Side-chain swaps in a nanobody against Acb1

An aspartate flanked by tryptophan and leucine marks the nanobody site on the target, the anti-CBASS protein Acb1 from Rhodovulum. All structures and binding effects described here are inferred by computation, not observed.

Target sequence: MDHTAGRCPFAAQRETHSGVHPLHLRRSILNREILRPVLRQLGLGTMPDDPHVTLAHSLAPVDWGLKVFAPDPHRIAITPQRPRFERGAAGGVDLVFGAPELEARWQALRDAGAVWDLPPFVPRVAFGPAPAELPSICFFAGPVLFGPEWRATPGCVGADAPHHPAKA

Starting nanobody sequence: EVQLVESGGGVVQPGRSLRLSCAASGFTFSKSNMHWVRQAPGKGLEWIGWISYDGTTKYNPSLKSLVTISRDDSTNTLYLQMNSLRAEDTAIYYCARITYDYGNGFFLRWGKGTLVTVSS

Computed backbone of the complex, before any changes:
């Protein structure tokens, strides 16, 4: 079987609005056209549907009623620092950058008790298949306009699903 | 490709201990953060705990004194030690990790589970 959505902790979140639950927070990039040079450098023809950064990914549940775990309703603008490319998981490529505002938010979530399920945190946006050689210079300049935080419902894949959707 | 196979479940008497194993393959286990979760009959999933790749652990506060998670990176095996088992610990136990799909983001992936029944 490909998916067992009824047994997925993240699927249950859609129907529950309070209490102690896993937490996944993202911010979408609103001014997506700033990614056009990045796509050209990576040889990618298609803009992802929802380019975003992840600020919380905690299967360990947290109390959604606490202010720190509520999605921040504000948009923010940031200037990315030292943007670069790194090979990502599953053959992808990540756009990686410094952003003190995002780093501080991540740290606040960790200090309040969320775990971080992913590799060591650096603000990042994931893109499709990595090119054979990553560009040594990254043309990612701000300001980047990020939308409000929102609680994501990540996909769930049971033991029988051999593949992830590769096409974005 | 990626596989997570839980084992060690069975029928045990209340008050006993049990160690569950999770054999991992198809990914770099030593760089992965791992979870244990369970589902009792008729109930939703309950998070048990987490172990990072560097060995740091965190547990569900209601279970903290009863469980220990460990890992052996040389054998790609995750363990859950459960002590002082009670009838309410009857559940299917799963190991889980986060995987990544660059088109859709992160996915929780778990095994088929191993059944633990605590019964007189």
């Amino acid at each position: 079987m490909d998916h067992t959505a009824g047994r997925c902790p993240f699927a249950a979140q859609r129907e529950t609005h309070s209490g102690v639950h896993p937490l996944h927070l993202r911010r979408s990039i609103l001014n997506r056209e700033i990614l056009r040079p990045v796509l050209r450098q990576l040889g990618l023809g298609t803009m992802p549907d929802d380019p975003h950064v992840t600020l919380a990914h905690s299967l360990a549940p947290v109390d959604w009623g606490l202010k720190v775990f509520a999605p921040d309703p504000h948009r923010i603008a940031i200037t990315p620092q030292r943007p670069r490319f790194e090979r990502g998981a599953a053959g992808g490529v990540d756009l990686v950058f410094g952003a003190p505002e995002l780093e501080a938010r991540w740290q606040a979530l960790r200090d309040a008790g969320a775990v971080w399920d992913l590799p060591p945190f650096v603000p990042r946006v994931a893109f499709g298949p990595a090119p054979a050689e990553l560009p040594s210079i990254c043309f990612f300049a701000g300001p980047v306009l990020f939308g409000p935080e929102w609680r994501a419902t990540p996909g769930c894949v049971g033991a029988d699903a051999p593949h992830h959707p590769a096409k974005a | 490709e990626v596989q997570l196979v839980e084992s060690g479940g069975g029928v045990v008497q209340p008050g006993r201990s049990l160690r569950l194993s999770c054999a991992a393959s198809g990914f770099t286990f030593s760089k992965s953060n791992m979870h244990w979760v369970r589902q009792a009959p008729g109930k939703g999933l309950e998070w048990i705990g987490w172990i990072s790749y560097d060995g740091t652990t965190k547990y569900n506060p209601s279970l903290k004194s009863l469980v220990t998670i460990s890992r052996d990176d040389s054998t790609n095996t995750l363990y859950l030690q459960m002590n002082s088992l009670r009838a309410e610990d009857t559940a299917i136990y799963y190991c889980a990790r986060i995987t990544y799909d660059y088109g859709n983001g992160f996915f929780l992936r778990w095994g088929k589970g191993t059944l633990v029944t605590v019964s007189s």

Numbering is sequential along each chain and follows no antibody scheme. The aspartate, target D117, initially meets binder N33 and H35 of CDR1 and I98 of CDR3. Each step makes one swap in the template, the best design so far, and only a swap that improves it is carried forward.

The first step is W50N in CDR2, where the tryptophan rests against target V115. Swapping in asparagine is predicted to leave a weaker binder. The variant cannot be placed reliably on the target, so its contacts are unknown, but a small polar side chain probably covers the valine less well than a broad ring.

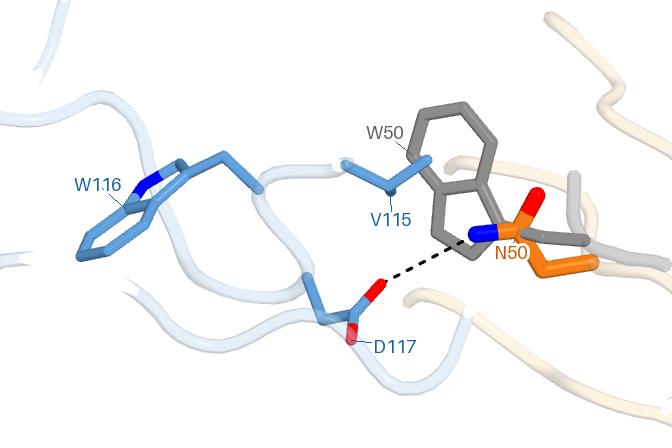
W50N near target V115, W116 and D117, with the old side chain gray, the new one orange and target residues blue. The close-ups each come from a single predicted structure, whose polar contacts are dashed; the discussion ignores those that don't recur across predictions.

N104Y changes a CDR3 asparagine that only grazes target P165. The variant is expected to bind about as strongly as the template. The tyrosine lies against target P165 and A166, and binder R109 gains contact with target V157 and a hydrogen bond to the P162 backbone. These additions along the target's C-terminal stretch seem to count for little.

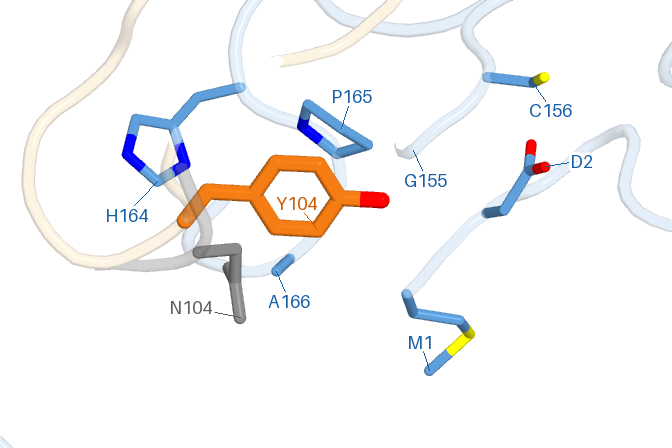
N104Y near target H164, P165 and A166.

Y102Q replaces a CDR3 tyrosine lying across target G92, F127, G128 and P129. Predicted affinity is essentially unaltered. Glutamine keeps only the G128 contact, suggesting that the ring's wider coverage is dispensable.

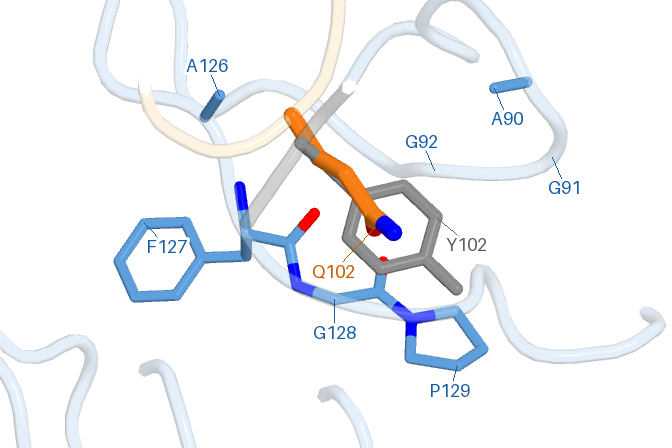
Y102Q with target G92, F127, G128 and P129.

H35L removes a CDR1 histidine that touches target L59 and hydrogen-bonds to D117. The swap destabilizes the modelled complex. No dependable binding geometry emerges, and a plausible cause is that leucine offers the aspartate no polar partner.

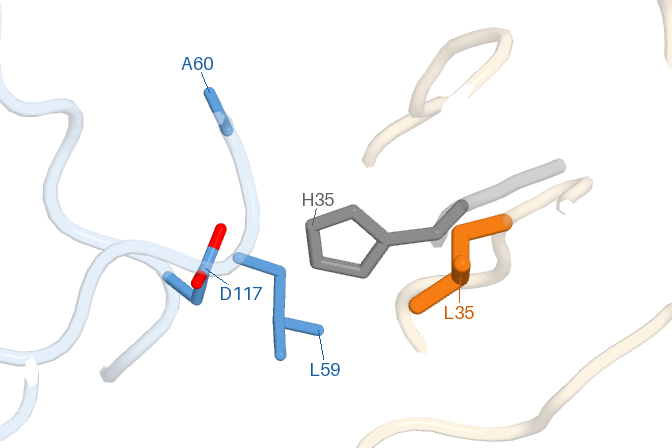
H35L beside target L59, A60 and D117.

Y102S returns to the tyrosine covering target G92 and F127 through P129. Swapping in serine is predicted to give an about equally good binder. Serine merely brushes target A90, G92, F127 and G128, while binder R109 picks up target V157. As with glutamine, the position appears to manage without a ring.

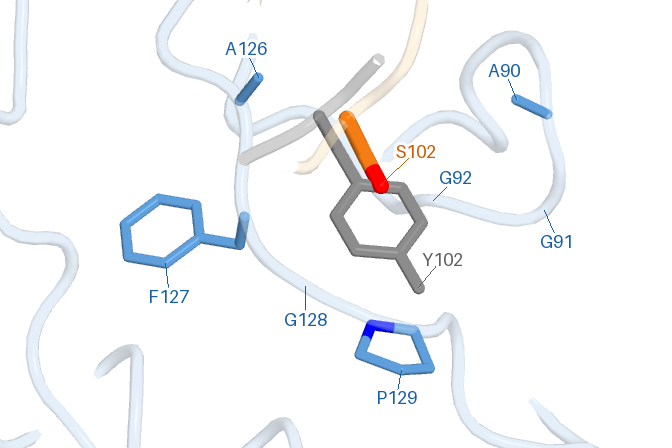
Y102S with target A90, G92, F127 and G128.

Y100N alters the CDR3 tyrosine that contacts target A89 and A126. This variant is computed to bind roughly as well as the template. Asparagine retains A89 but not A126, and binder R109 again reaches target V157, so the lost contact is either minor or offset.

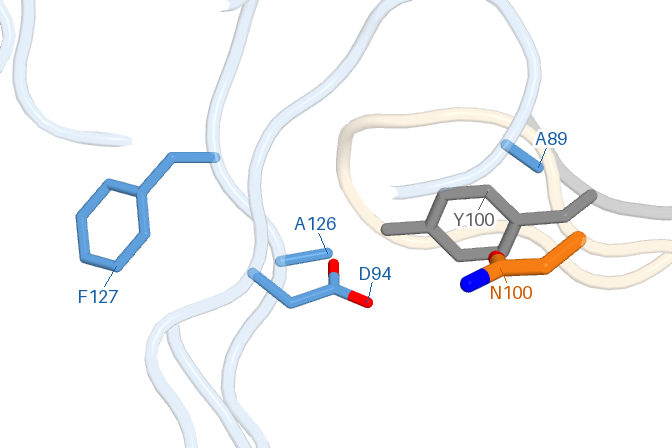
Y100N near target A89 and A126.

F106L exchanges a CDR3 phenylalanine seated against target H57 and L118. Modelled affinity stays about level. Leucine holds both contacts and adds target H24 and a backbone hydrogen bond with G155. Binder Y102 also reaches target A90, and binder R109 bonds to the target H163 backbone, yet the extra contacts bring no evident benefit.

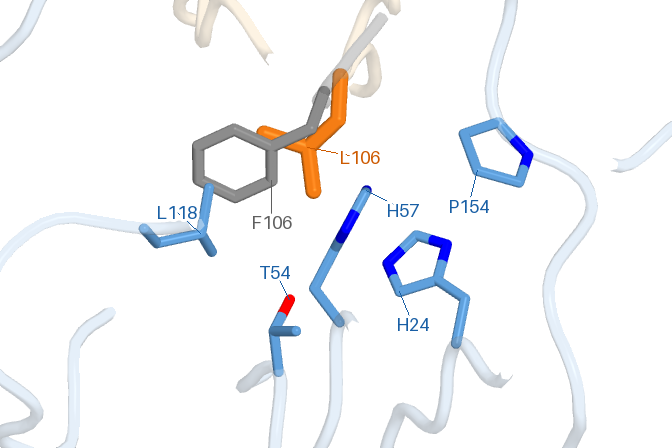
F106L among target H24, H57 and L118.

F106M replaces the same ring on target H57 and L118. The swap leaves the predicted stability of the complex about the same. Methionine keeps both partners and also forms the G155 backbone bond, while binder Y100 loses target A126. The patch seems to accept hydrophobic side chains of several shapes.

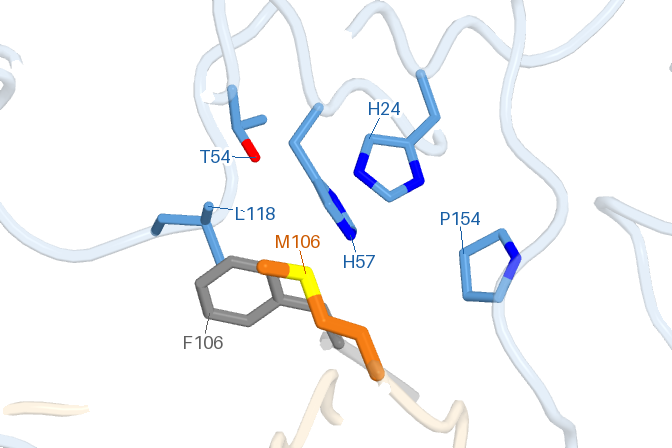
F106M among target T54, H57 and L118.

I98T changes the CDR3 isoleucine touching target H57, D117 and L118. With threonine swapped in, the binder is expected to be about as good as before. Threonine gives up L118 but hydrogen-bonds to D117. Binder F106 trades target L118 for R26, A152 and P154, and binder Y100 loses target A89. The gains and losses may cancel.

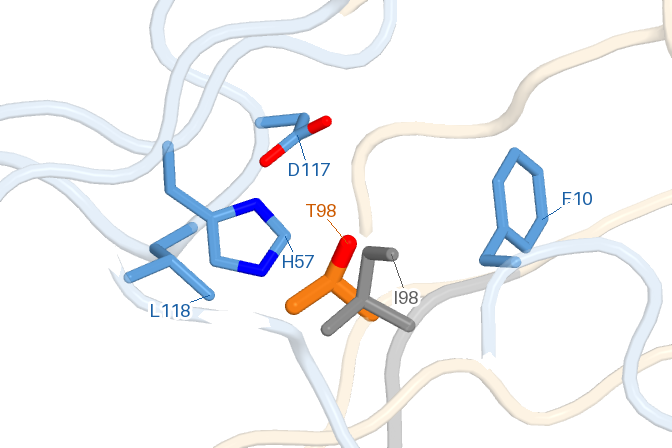
I98T with target F10, H57, D117 and L118.

G103L adds a side chain at a CDR3 glycine that has no persistent target contact. The variant is predicted to bind far more strongly and becomes the template. Leucine only skims target K167. Binder I98 gains target F10, while binder Y100 and W110 lose target A89 and C156, respectively. These contacts do not explain so large a gain, though replacing a flexible glycine might steady the loop.

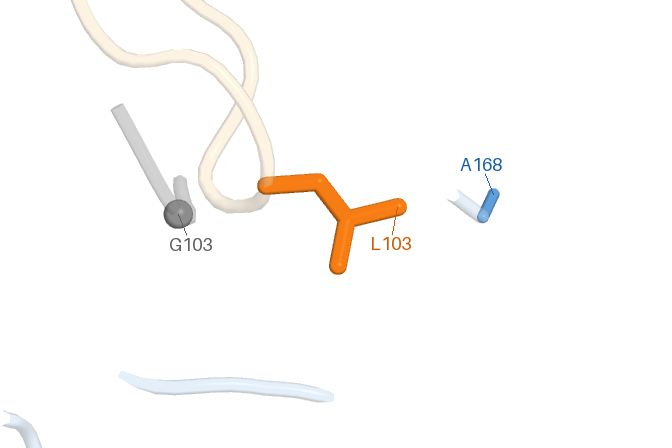
G103L near target A168.

N33L replaces a CDR1 asparagine that, in this template, hydrogen-bonds to the backbone of target W116 and L118. Predicted affinity is severely compromised. Leucine leans on target L118 and P119 without those bonds, and binder I98 loses L118, although binder H35 and R109 gain packing against target D117 and V157, respectively. The bulky side chain may fit this loop too poorly to repay the lost bonds.

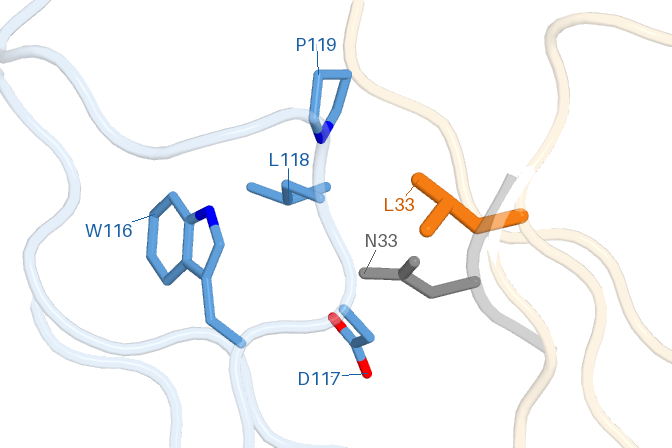
N33L beside target W116 through P119.

F107K puts lysine in place of a CDR3 phenylalanine that contacts target G155 and V157. The swap stabilizes the modelled complex and joins G103L in the template. Lysine keeps only V157, binder Y94 loses its hydrogen bond to target R7, and binder I98 loses target F10. The contacts do not account for the gain. A positive charge may suit the neighborhood of target D160, but no salt bridge from the lysine appears.

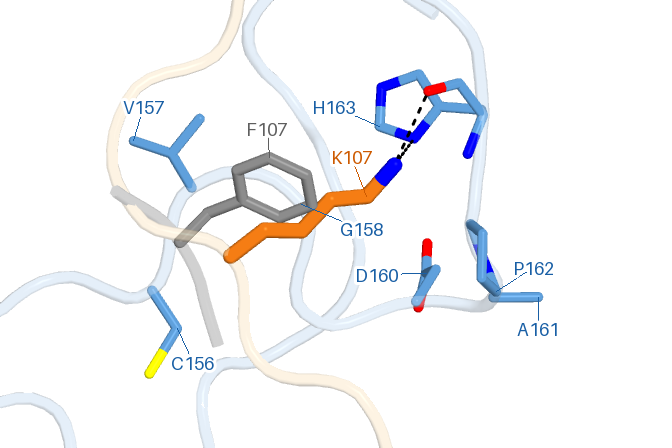
F107K near target V157, D160 and P162.

H35M revisits the histidine that rests on target L59 and bonds to D117. Swapping in methionine is predicted to leave a far weaker binder. As with leucine here, the nanobody finds no trustworthy placement. Both results suggest that hydrophobic bulk cannot substitute for the histidine's bond to the aspartate.

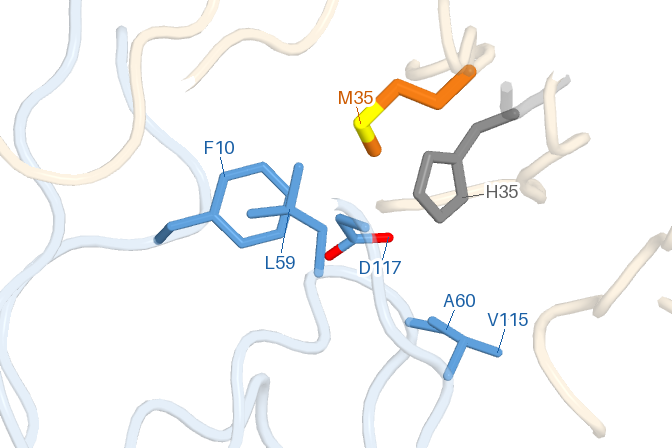
H35M with target F10, L59 and D117.

Y53P replaces the CDR2 tyrosine lying against target P120. This variant is expected to bind more weakly than the template. Proline makes no lasting contact, and the nanobody shifts on the target. Binder N33 loses its bond to the target W116 backbone, while binder Y94, L108 and W110 gain target R7, L59 and C156, respectively. Either the missing ring or a distorted CDR2 backbone could be responsible.

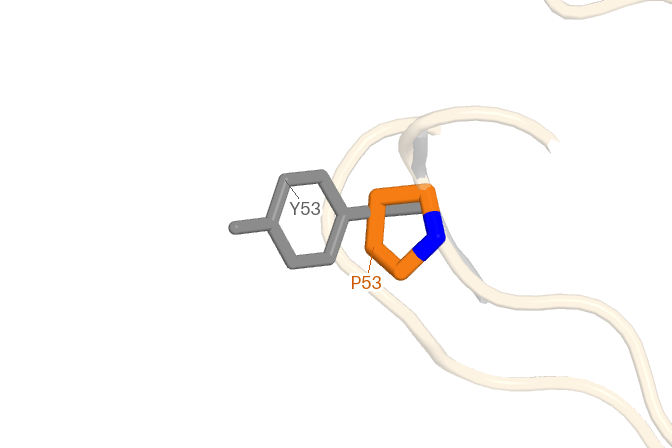
Y53P with the old binder laid onto the new pose and no target residue close enough to draw.

L108S shortens a CDR3 leucine that now only lightly touches target P9, L59, C156 and V157. Computed affinity is much the same. Serine settles against target F10, and the leucine's loose contacts apparently contribute little.

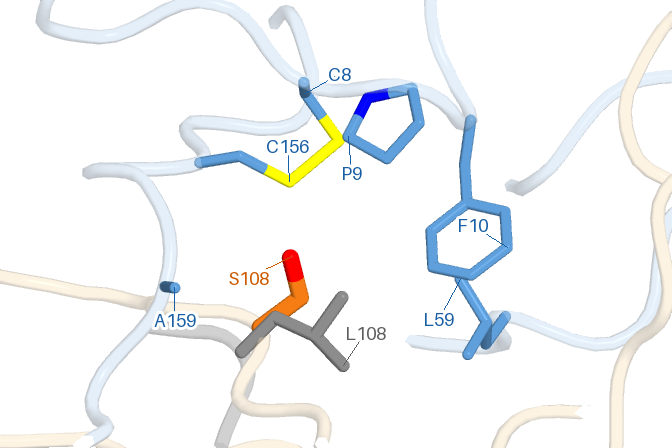
L108S among target P9, F10, L59 and C156.

D101L removes a CDR3 aspartate that sits against target A89 and A90. The swap strongly destabilizes the predicted complex. Leucine scarcely reaches target A89 and V157, binder Y100 loses target A126, and binder Y102 gains target A90. Since the aspartate has no salt bridge to the target, its value may lie in a compact fit or in shaping CDR3.

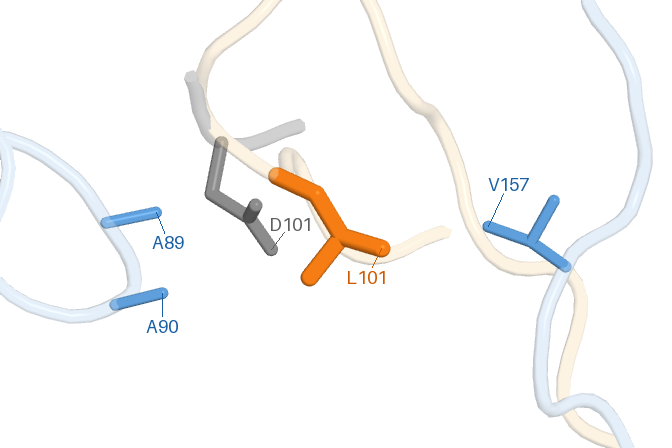
D101L near target A89, A90 and V157.

N33P changes the asparagine that touches target D117 and bonds to the W116 and L118 backbone. Swapping in proline is predicted to give a far stronger binder, which becomes the template. Proline nestles against D117 and L118, and binder Y53 extends its contact to target P119. Leucine and proline both forfeit the hydrogen bonds, with opposite results, so shape probably decides the matter: the compact ring may fit the target loop while stiffening CDR1.

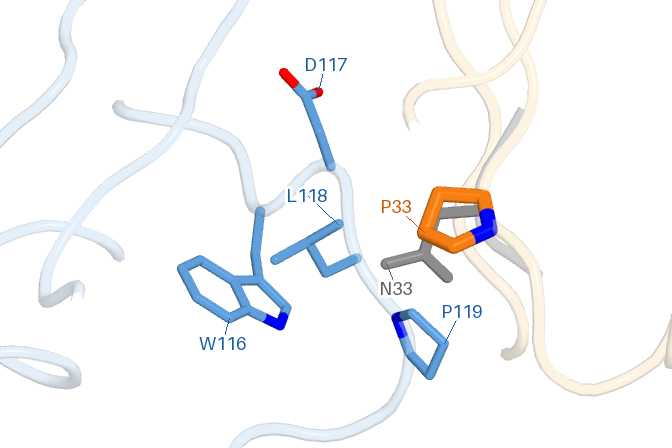
N33P beside target W116, D117, L118 and P119.

The best design overall is N33P/G103L/F107K. It is predicted to bind far better than the start, and its interface is modelled with confidence.

Final sequence: EVQLVESGGGVVQPGRSLRLSCAASGFTFSKSPMHWVRQAPGKGLEWIGWISYDGTTKYNPSLKSLVTISRDDSTNTLYLQMNSLRAEDTAIYYCARITYDYLNGFKLRWGKGTLVTVSS

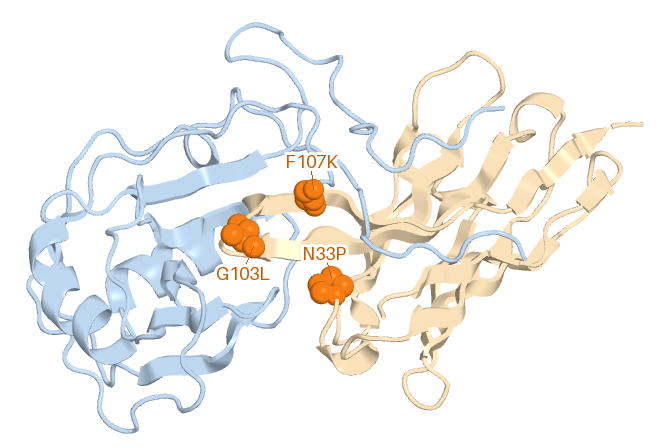
The whole final complex, with the target pale blue, the binder pale orange and the side chains of N33P/G103L/F107K as orange spheres.

The predictions favor a binder that fits closely along the target loop from V115 to P120. On the binder, this means histidine at 35 to hydrogen-bond with target D117, compact proline at 33 against D117 and L118, and aromatic rings at 50 and 53 to cover V115 and the P119–P120 pair. Binder L45, W47, K58 and W110 also contact the target, but their contributions are untested.

In CDR3, the predictions favor aspartate over leucine at 101, leucine over glycine at 103 and lysine over phenylalanine at 107, although direct contacts explain these preferences poorly. Position 106 accepts each hydrophobic side chain tried, and 98, 100, 102, 104 and 108 tolerate their individual swaps, so extra contacts alone are a poor guide. The choices to avoid are leucine or methionine at 35, leucine at 33 or 101, asparagine at 50 and proline at 53.